# A minibinder against a Knr4/Smi1-like domain

Our target was a Knr4/Smi1-like domain-containing protein from Marinagarivorans.

Target sequence: MHFQQLTELMSELGVAQSQDLVGVPLSEIKNMETFFGLRFPASYVHFLHRCGRSAGHLAGWAAIYFDDLKEIAEEFEFHKTMASSELLLPSGGLLIAHYNQSFDYMICDGASEPTIYRITFDDLGAHCERFANSHTDYLEAMIRKAATEKGKVEPFFIDECGNMIRDDLTSYAPAVD

The site had a helical side, where Glu71, Glu74 and Glu75 lay near Phe78 and Met82. Beyond it, strands and loops supplied Asn100, Gln101, Phe121 to Asp123, and a largely hydrophobic stretch from Glu154 to Met164.

We began with a 77-residue helical binder: KVLEAVLQILDQMEFNPKGNFSFIMSLYRILGRETRGNRKEGREFMRELFEKVKGVDSKEEFIEIVYEALKEFFEKN

Here is the predicted structure of the unmutated complex.
Amino acid sequence: MHFQQLTELMSELGVAQSQDLVGVPLSEIKNMETFFGLRFPASYVHFLHRCGRSAGHLAGWAAIYFDDLKEIAEEFEFHKTMASSELLLPSGGLLIAHYNQSFDYMICDGASEPTIYRITFDDLGAHCERFANSHTDYLEAMIRKAATEKGKVEPFFIDECGNMIRDDLTSYAPAVD
Amino acid sequence: KVLEAVLQILDQMEFNPKGNFSFIMSLYRILGRETRGNRKEGREFMRELFEKVKGVDSKEEFIEIVYEALKEFFEKN
Repeated sequence: MHFQQLTELMSELGVAQSQDLVGVPLSEIKNMETFFGLRFPASYVHFLHRCGRSAGHLAGWAAIYFDDLKEIAEEFEFHKTMASSELLLPSGGLLIAHYNQSFDYMICDGASEPTIYRITFDDLGAHCERFANSHTDYLEAMIRKAATEKGKVEPFFIDECGNMIRDDLTSYAPAVD
Repeated sequence: KVLEAVLQILDQMEFNPKGNFSFIMSLYRILGRETRGNRKEGREFMRELFEKVKGVDSKEEFIEIVYEALKEFFEKN
């Protein structure tokens, strides 16, 4: 799927219109590459240049934008500390998204369309999985998720098994049966 | 309002001194909603709270520590 098709999908599903898309200048992106000591994949540079500052409802409750990148890295280290995890990103790893106890990363190894991986921290430790086969597939999944979550209230708690607890605090009940 | 909801949850929850990571991190997320743009303050608070409740084996003591810490946090912010 070409990037133009992704922007058409965002408009069609009510996630973001063209005027909602705010990009990052290439010079700022290059400075961020220098800060991280990485060469960002071409698909990610394109995303940042077109949408990296803001894209309507695309993020939902997650941190995904250019201005979040340094904070995402700090959050990752904090979650590692709280979970007592020794997990290290692979060489070239770049964290690009954070929601709750989950972090998404790509490997900056020269590929233009990297695989996206997800690390989740819970009471059992840190868990890594392949989340999307390409950055383009990742973006499509994010758009479709944003469309389904538009107008919903964010869940309040995640229990020890990773189950989402309802976000209406007055109706919260950790009971099981 | 948020404090009352947290107390209601704490009163009903099954206390597990070894398995409270998910609960503690849920509190961190709630504080993030209340401290937008100041995540460092939330992280510092959570580190201090975690140290205060480390090794606590009484539900009543755990609830008291969490309640007093949250009360102070929300009064400042």

Its second helix ran across the site, the third faced the target's helical side, and the first made light contact. All the structures and binding effects here were computed, not measured. Each step edited the working design, meaning the best binder up to that point.

## The second helix and its neighbours

Introducing Ile9Lys/Tyr28Phe/Ile30Val lowered the predicted affinity. Lys9 still rested on target Phe157, but the shorter Val30 no longer reached that ring. Phe28 kept its packing while losing the hydroxyl that had hydrogen-bonded to target Glu75. Any of these edits could have contributed.

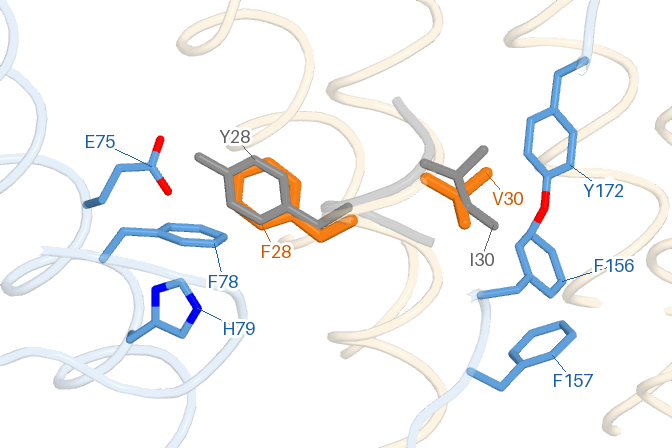
Tyr28Phe and Ile30Val near target Glu75, Phe78, Phe156 and Phe157, with old side chains gray, new ones orange and target residues blue. In every panel, a dashed line is a polar contact in that particular model; the text goes by what most predictions agree on, which may be fewer bonds.

The Ile30Glu/Arg33Gln/Arg39Trp change seemed to hurt modelled binding badly. No reliable pose emerged, so we could only reason from the old contacts. Ile30 had lain against target Phe156 and Phe157, an unlikely home for a carboxylate. Arg39 had paired with target Glu75, while Arg33 had only grazed the surface.

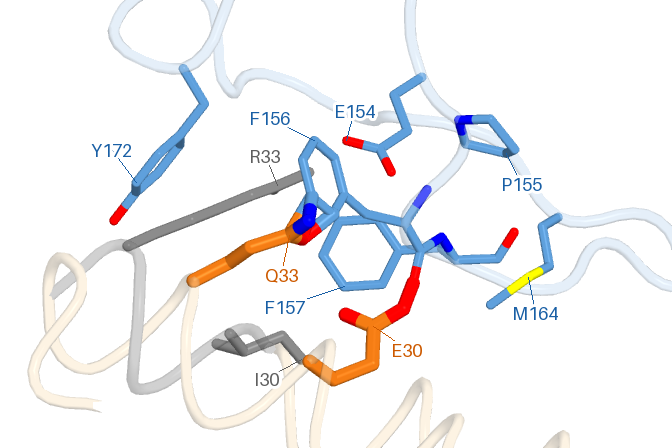
Arg33Gln and Ile30Glu near target Glu154, Phe156 and Phe157.

The Gln12His/Arg29Phe variant was predicted to bind worse than the working design. Position 12 had hardly met the target, making Arg29 the likelier cause. It had formed a salt bridge with target Glu154 and hydrogen bonds to Asn100 and the backbone of Pro155 and Phe156. Phenylalanine packed against target Tyr99 and Asn100, but could replace none of those polar bonds.

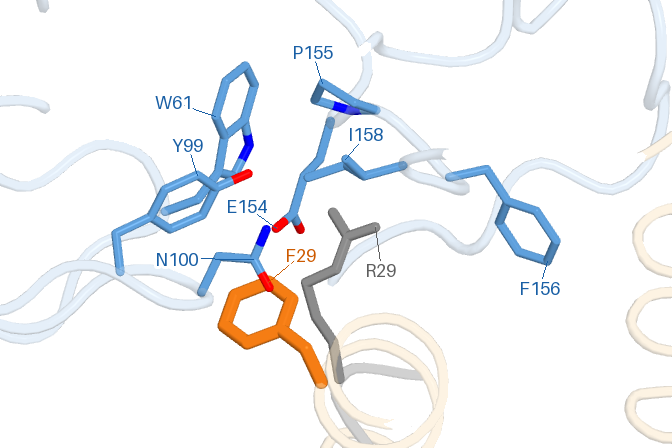
Arg29Phe among target Tyr99, Asn100, Glu154 and Phe156.

Consider Ile24Leu, which raised the predicted affinity. Isoleucine had only brushed target Met82, whereas leucine, branching farther from the backbone, settled against it. The pose shifted, bringing binder Met46 onto Met82 too, while Ser26 and Arg29 gave up hydrogen bonds to the target backbone. Better packing around the methionine probably outweighed those losses. Leu24 entered the working design.

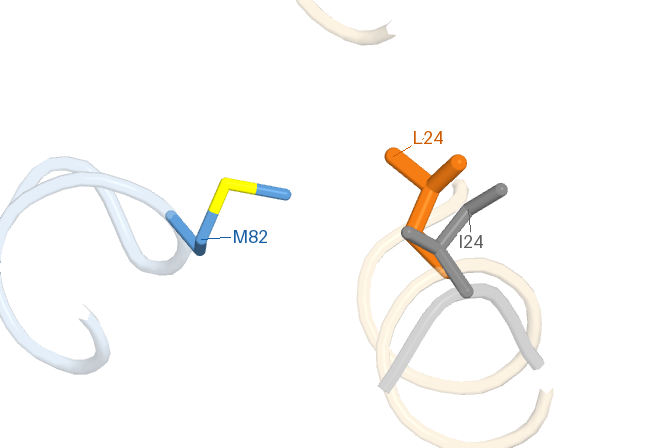
Ile24Leu beside target Met82.

Against this new working design, Tyr28Lys lost on predicted affinity. Lysine traded the hydrogen bond to target Glu75 for a salt bridge and still touched Phe78. However, the pose moved, taking binder Leu24 off target Met82 and binder Ser22 away from target Asp123. A complementary charge apparently could not replace a ring that both packed and donated a hydrogen bond.

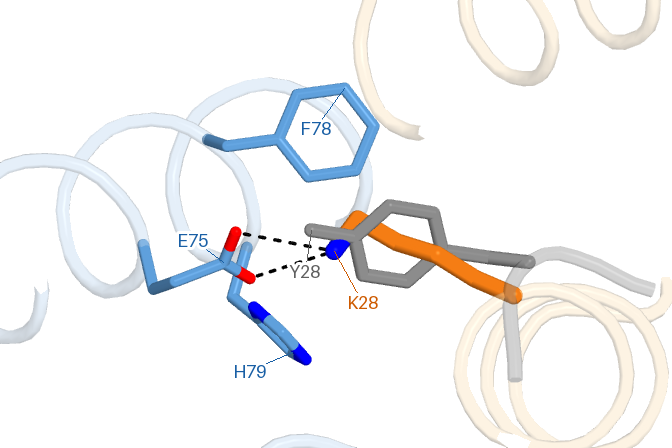
Tyr28Lys near target Glu75, Phe78 and His79.

With Phe21Leu/Met25Leu, the computed advantage went to the working design. Phe21 had nestled among target Met82, Ala83, Gln101 and Phe121 to Asp123, and the smaller leucine lost Gln101 and Phe121. Leu25 gave up methionine's contacts with target Phe78 and Met82. Both edits thinned the central packing as the pose shifted.

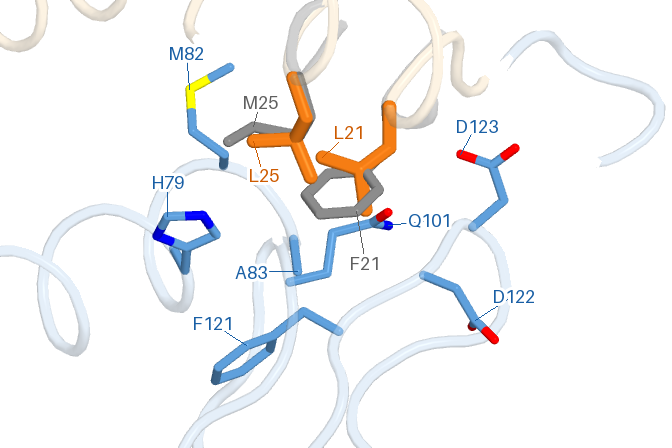
Phe21Leu and Met25Leu among target His79, Met82, Gln101 and Phe121.

## The acidic patch and the central pocket

Introducing Leu24Asn/Ile30Tyr/Arg43Gln sharply lowered the predicted affinity. Polar Asn24 let go of target Met82, and Tyr30 moved from target Phe157 to Ile158. Neutral Gln43 stayed on target Phe78 but lost the salt bridges to Glu71, Glu74 and Glu75. Binder Arg39 picked up Glu71 and Glu74, evidently without making up for the combined losses.

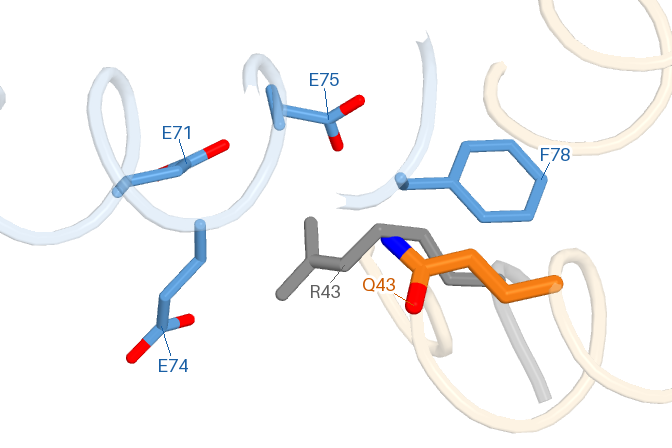
Arg43Gln facing target Glu71, Glu74, Glu75 and Phe78.

The Phe21His/Ser26Met/Arg39Tyr change seemed to hurt modelled binding. Histidine, smaller and more polar, kept most of the pocket contacts but missed target Gln101. Met26 touched target Phe157, as serine had. Tyr39 lost the salt bridge to target Glu75, and in the shifted pose binder Arg33 parted from target Glu154. We could not single out a cause.

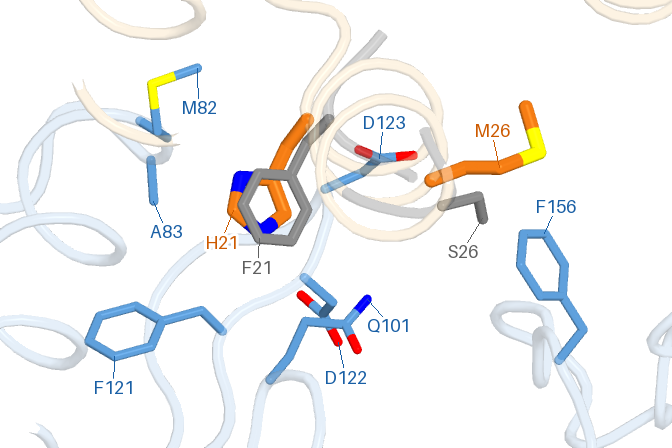
Phe21His and Ser26Met with target Met82, Gln101, Phe121 and Phe156.

The Phe21Leu/Arg33Gln variant was also a worse binder in the prediction. Leucine again fell short of target Gln101, and binder Ser22 lost a hydrogen bond to target Asp123. Glutamine gave up arginine's salt bridge to target Glu154 and most of its contact with Phe156. Lost packing, lost charge or both could have been responsible.

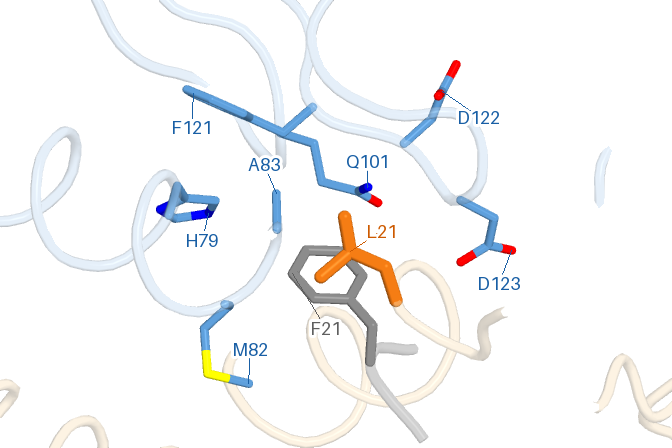
Phe21Leu among target Met82, Ala83, Gln101 and Phe121 to Asp123.

## The flanking helices and the rim

Now take Ala5Arg/Ile9Leu, which left the predicted affinity about where it was. Both positions, on the first helix, had touched target Ile158, and Ile9 had also reached Met164. After a shift in pose, Arg5 merely skimmed target Tyr172, while Leu9 found Phe157. This edge seemed able to exchange hydrophobic partners cheaply. Neither edit was kept.

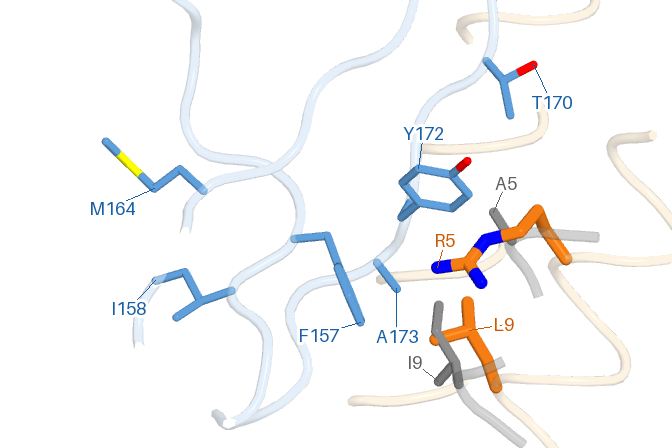
Ala5Arg and Ile9Leu near target Phe157, Ile158, Met164 and Tyr172.

Against the working design, Ser26Asp/Phe50Lys won on predicted affinity. Lys50, on the third helix, still packed against target Met82 as phenylalanine had, and added hydrogen bonds to its backbone and to Ser84. A long aliphatic chain with a polar tip plausibly suited this rim. Asp26 lost serine's contact with target Phe157 and found no steady partner, while binder Ile30 gained target Phe156. The contacts pointed to Lys50, though it was never tested alone. We carried both edits forward.

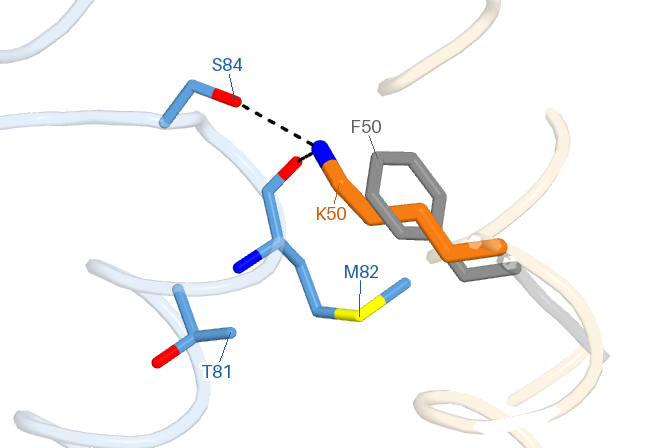
Phe50Lys beside target Thr81, Met82 and Ser84.

For Leu24Trp/Arg33Lys, the computed advantage lay with the working design. Tryptophan still touched target Met82, and lysine kept the salt bridge to Glu154 while moving from Phe156 to Phe157. Nearby, binder Met25 lost target Phe78. The bulky indole may have disturbed its neighbours, but the contacts gave no clear explanation.

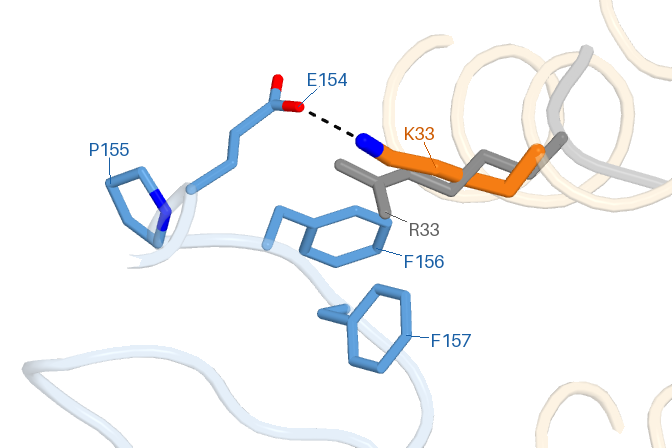
Arg33Lys near target Glu154, Phe156 and Phe157.

Introducing Ile9Phe/Glu14Asp/Arg39Ala kept the predicted affinity roughly unchanged. Phe9 took over isoleucine's contact with target Met164, and loop position 14 stayed free of steady contacts. Ala39 gave up the salt bridge to target Glu75, suggesting that this bridge was dispensable, perhaps because binder Arg43 served the same acidic patch. The working design stayed as it was.

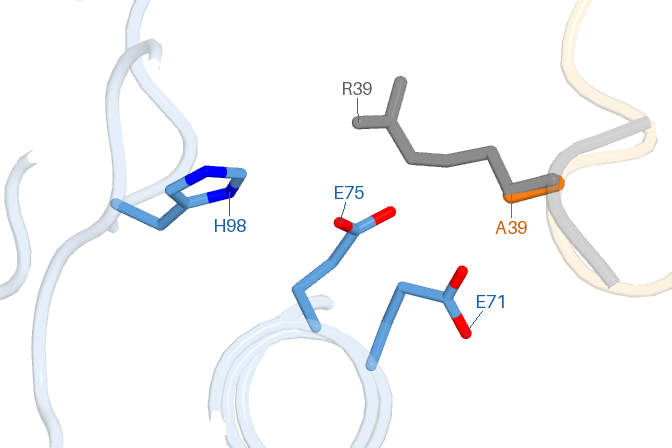
Arg39Ala near target Glu71 and Glu75.

## The loops and the helical contacts

The Asn16Ser/Asn20Thr/Asn38Pro change seemed to help modelled binding. Positions 16 and 38 lay in loops, and Asn20, early in the second helix, had only grazed target Asp123. None of the replacements held a steady target contact. Binder Lys18 came to rest against that aspartate, while Ser22 lost its hydrogen bonds to it. The contacts did not explain the gain, although proline may have stiffened its loop. All three edits joined the working design.

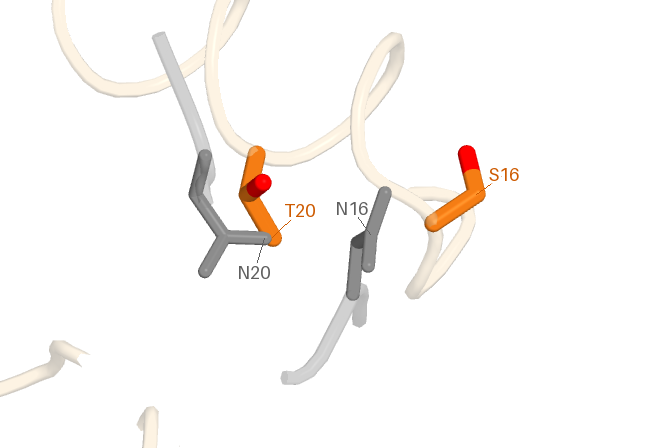
Asn20Thr and Asn16Ser, with no target residue close enough to be drawn.

The Gln8Ile/Gly19Asn/Arg47Ile variant was predicted to bind about as well as the working design. Position 8 stayed clear of the target, Asn19 just reached target Glu160, and a shift in pose took binder Lys18 off target Asp123. Ile47 packed against target Phe78 and Thr81 as arginine had, suggesting that the aliphatic part mattered more there than the charge. These edits were set aside.

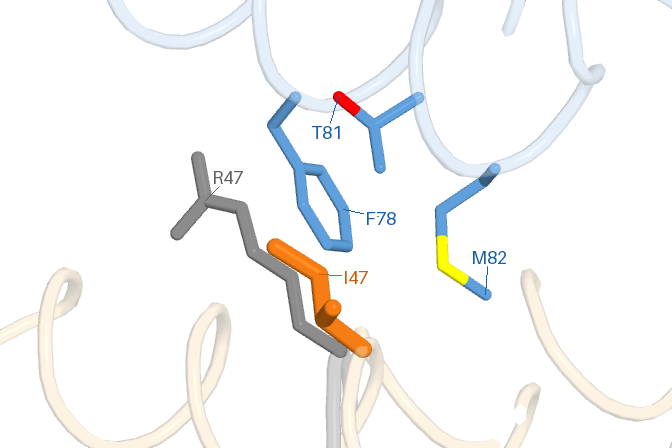
Arg47Ile beside target Phe78, Thr81 and Met82.

Consider Phe21Asn/Met25Val, which greatly lowered the predicted affinity. Small, polar Asn21 lost the pocket contacts and retained just a glancing touch on target Met82. Val25 kept target Gln101 but lost His79 and Met82, and the pose shifted. Shrinking both side chains probably hollowed out the centre of the interface.

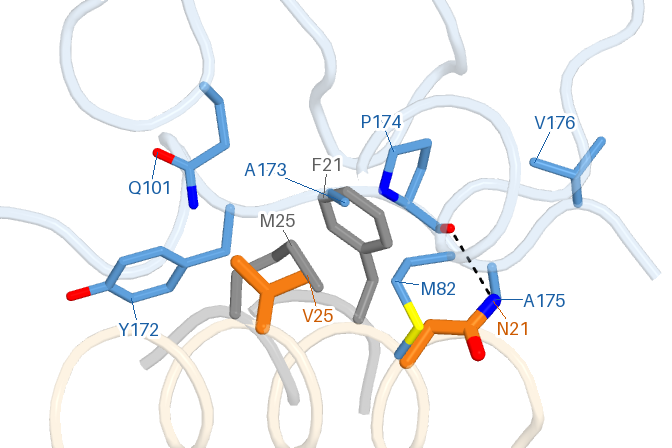
Phe21Asn and Met25Val with target Met82, Gln101 and Tyr172 to Val176.

## What this target wants

The best design carried Asn16Ser, Asn20Thr, Ile24Leu, Ser26Asp, Asn38Pro and Phe50Lys. It was predicted to bind far better than the starting design, with a confidently modelled interface in which binder Asp26 now formed a salt bridge with target Arg166.

Final sequence: KVLEAVLQILDQMEFSPKGTFSFLMDLYRILGRETRGPRKEGREFMRELKEKVKGVDSKEEFIEIVYEALKEFFEKN

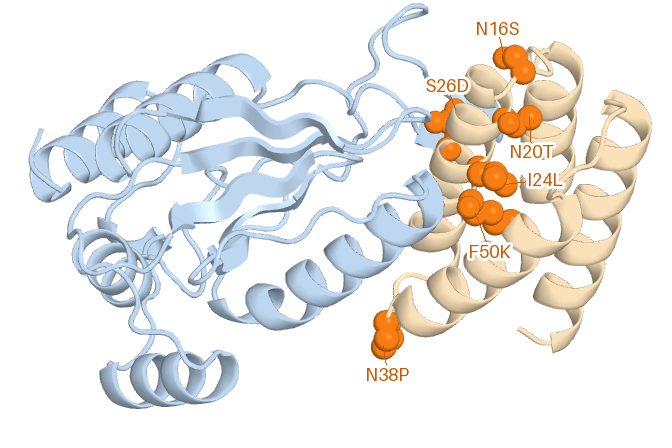
The final complex, with the target pale blue, the binder pale orange and side chains that differ from the start as orange spheres.

The predictions favored a well-filled hydrophobic centre around target Met82, built from binder Phe21, Leu24, Met25 and Met46. Leucine at 24 was the only gain traced to a single edit. Along the target's acidic helix, they favored binder Tyr28, with both ring and hydroxyl, and Arg43. Toward target Glu154 and Phe156, they favored Arg29, Ile30 and Arg33, and at the rim by target Ser84, Lys50 in company with Asp26.

Binder positions 5, 39 and 47 appeared more forgiving, as did 9 among hydrophobic residues. Most edits came in groups, so these preferences remain inferences. The predictions argued against smaller or more polar residues at 21, shorter ones at 25, asparagine or tryptophan at 24, lysine at 28, replacing Ile30, and removing the positive charge at 29 or 43.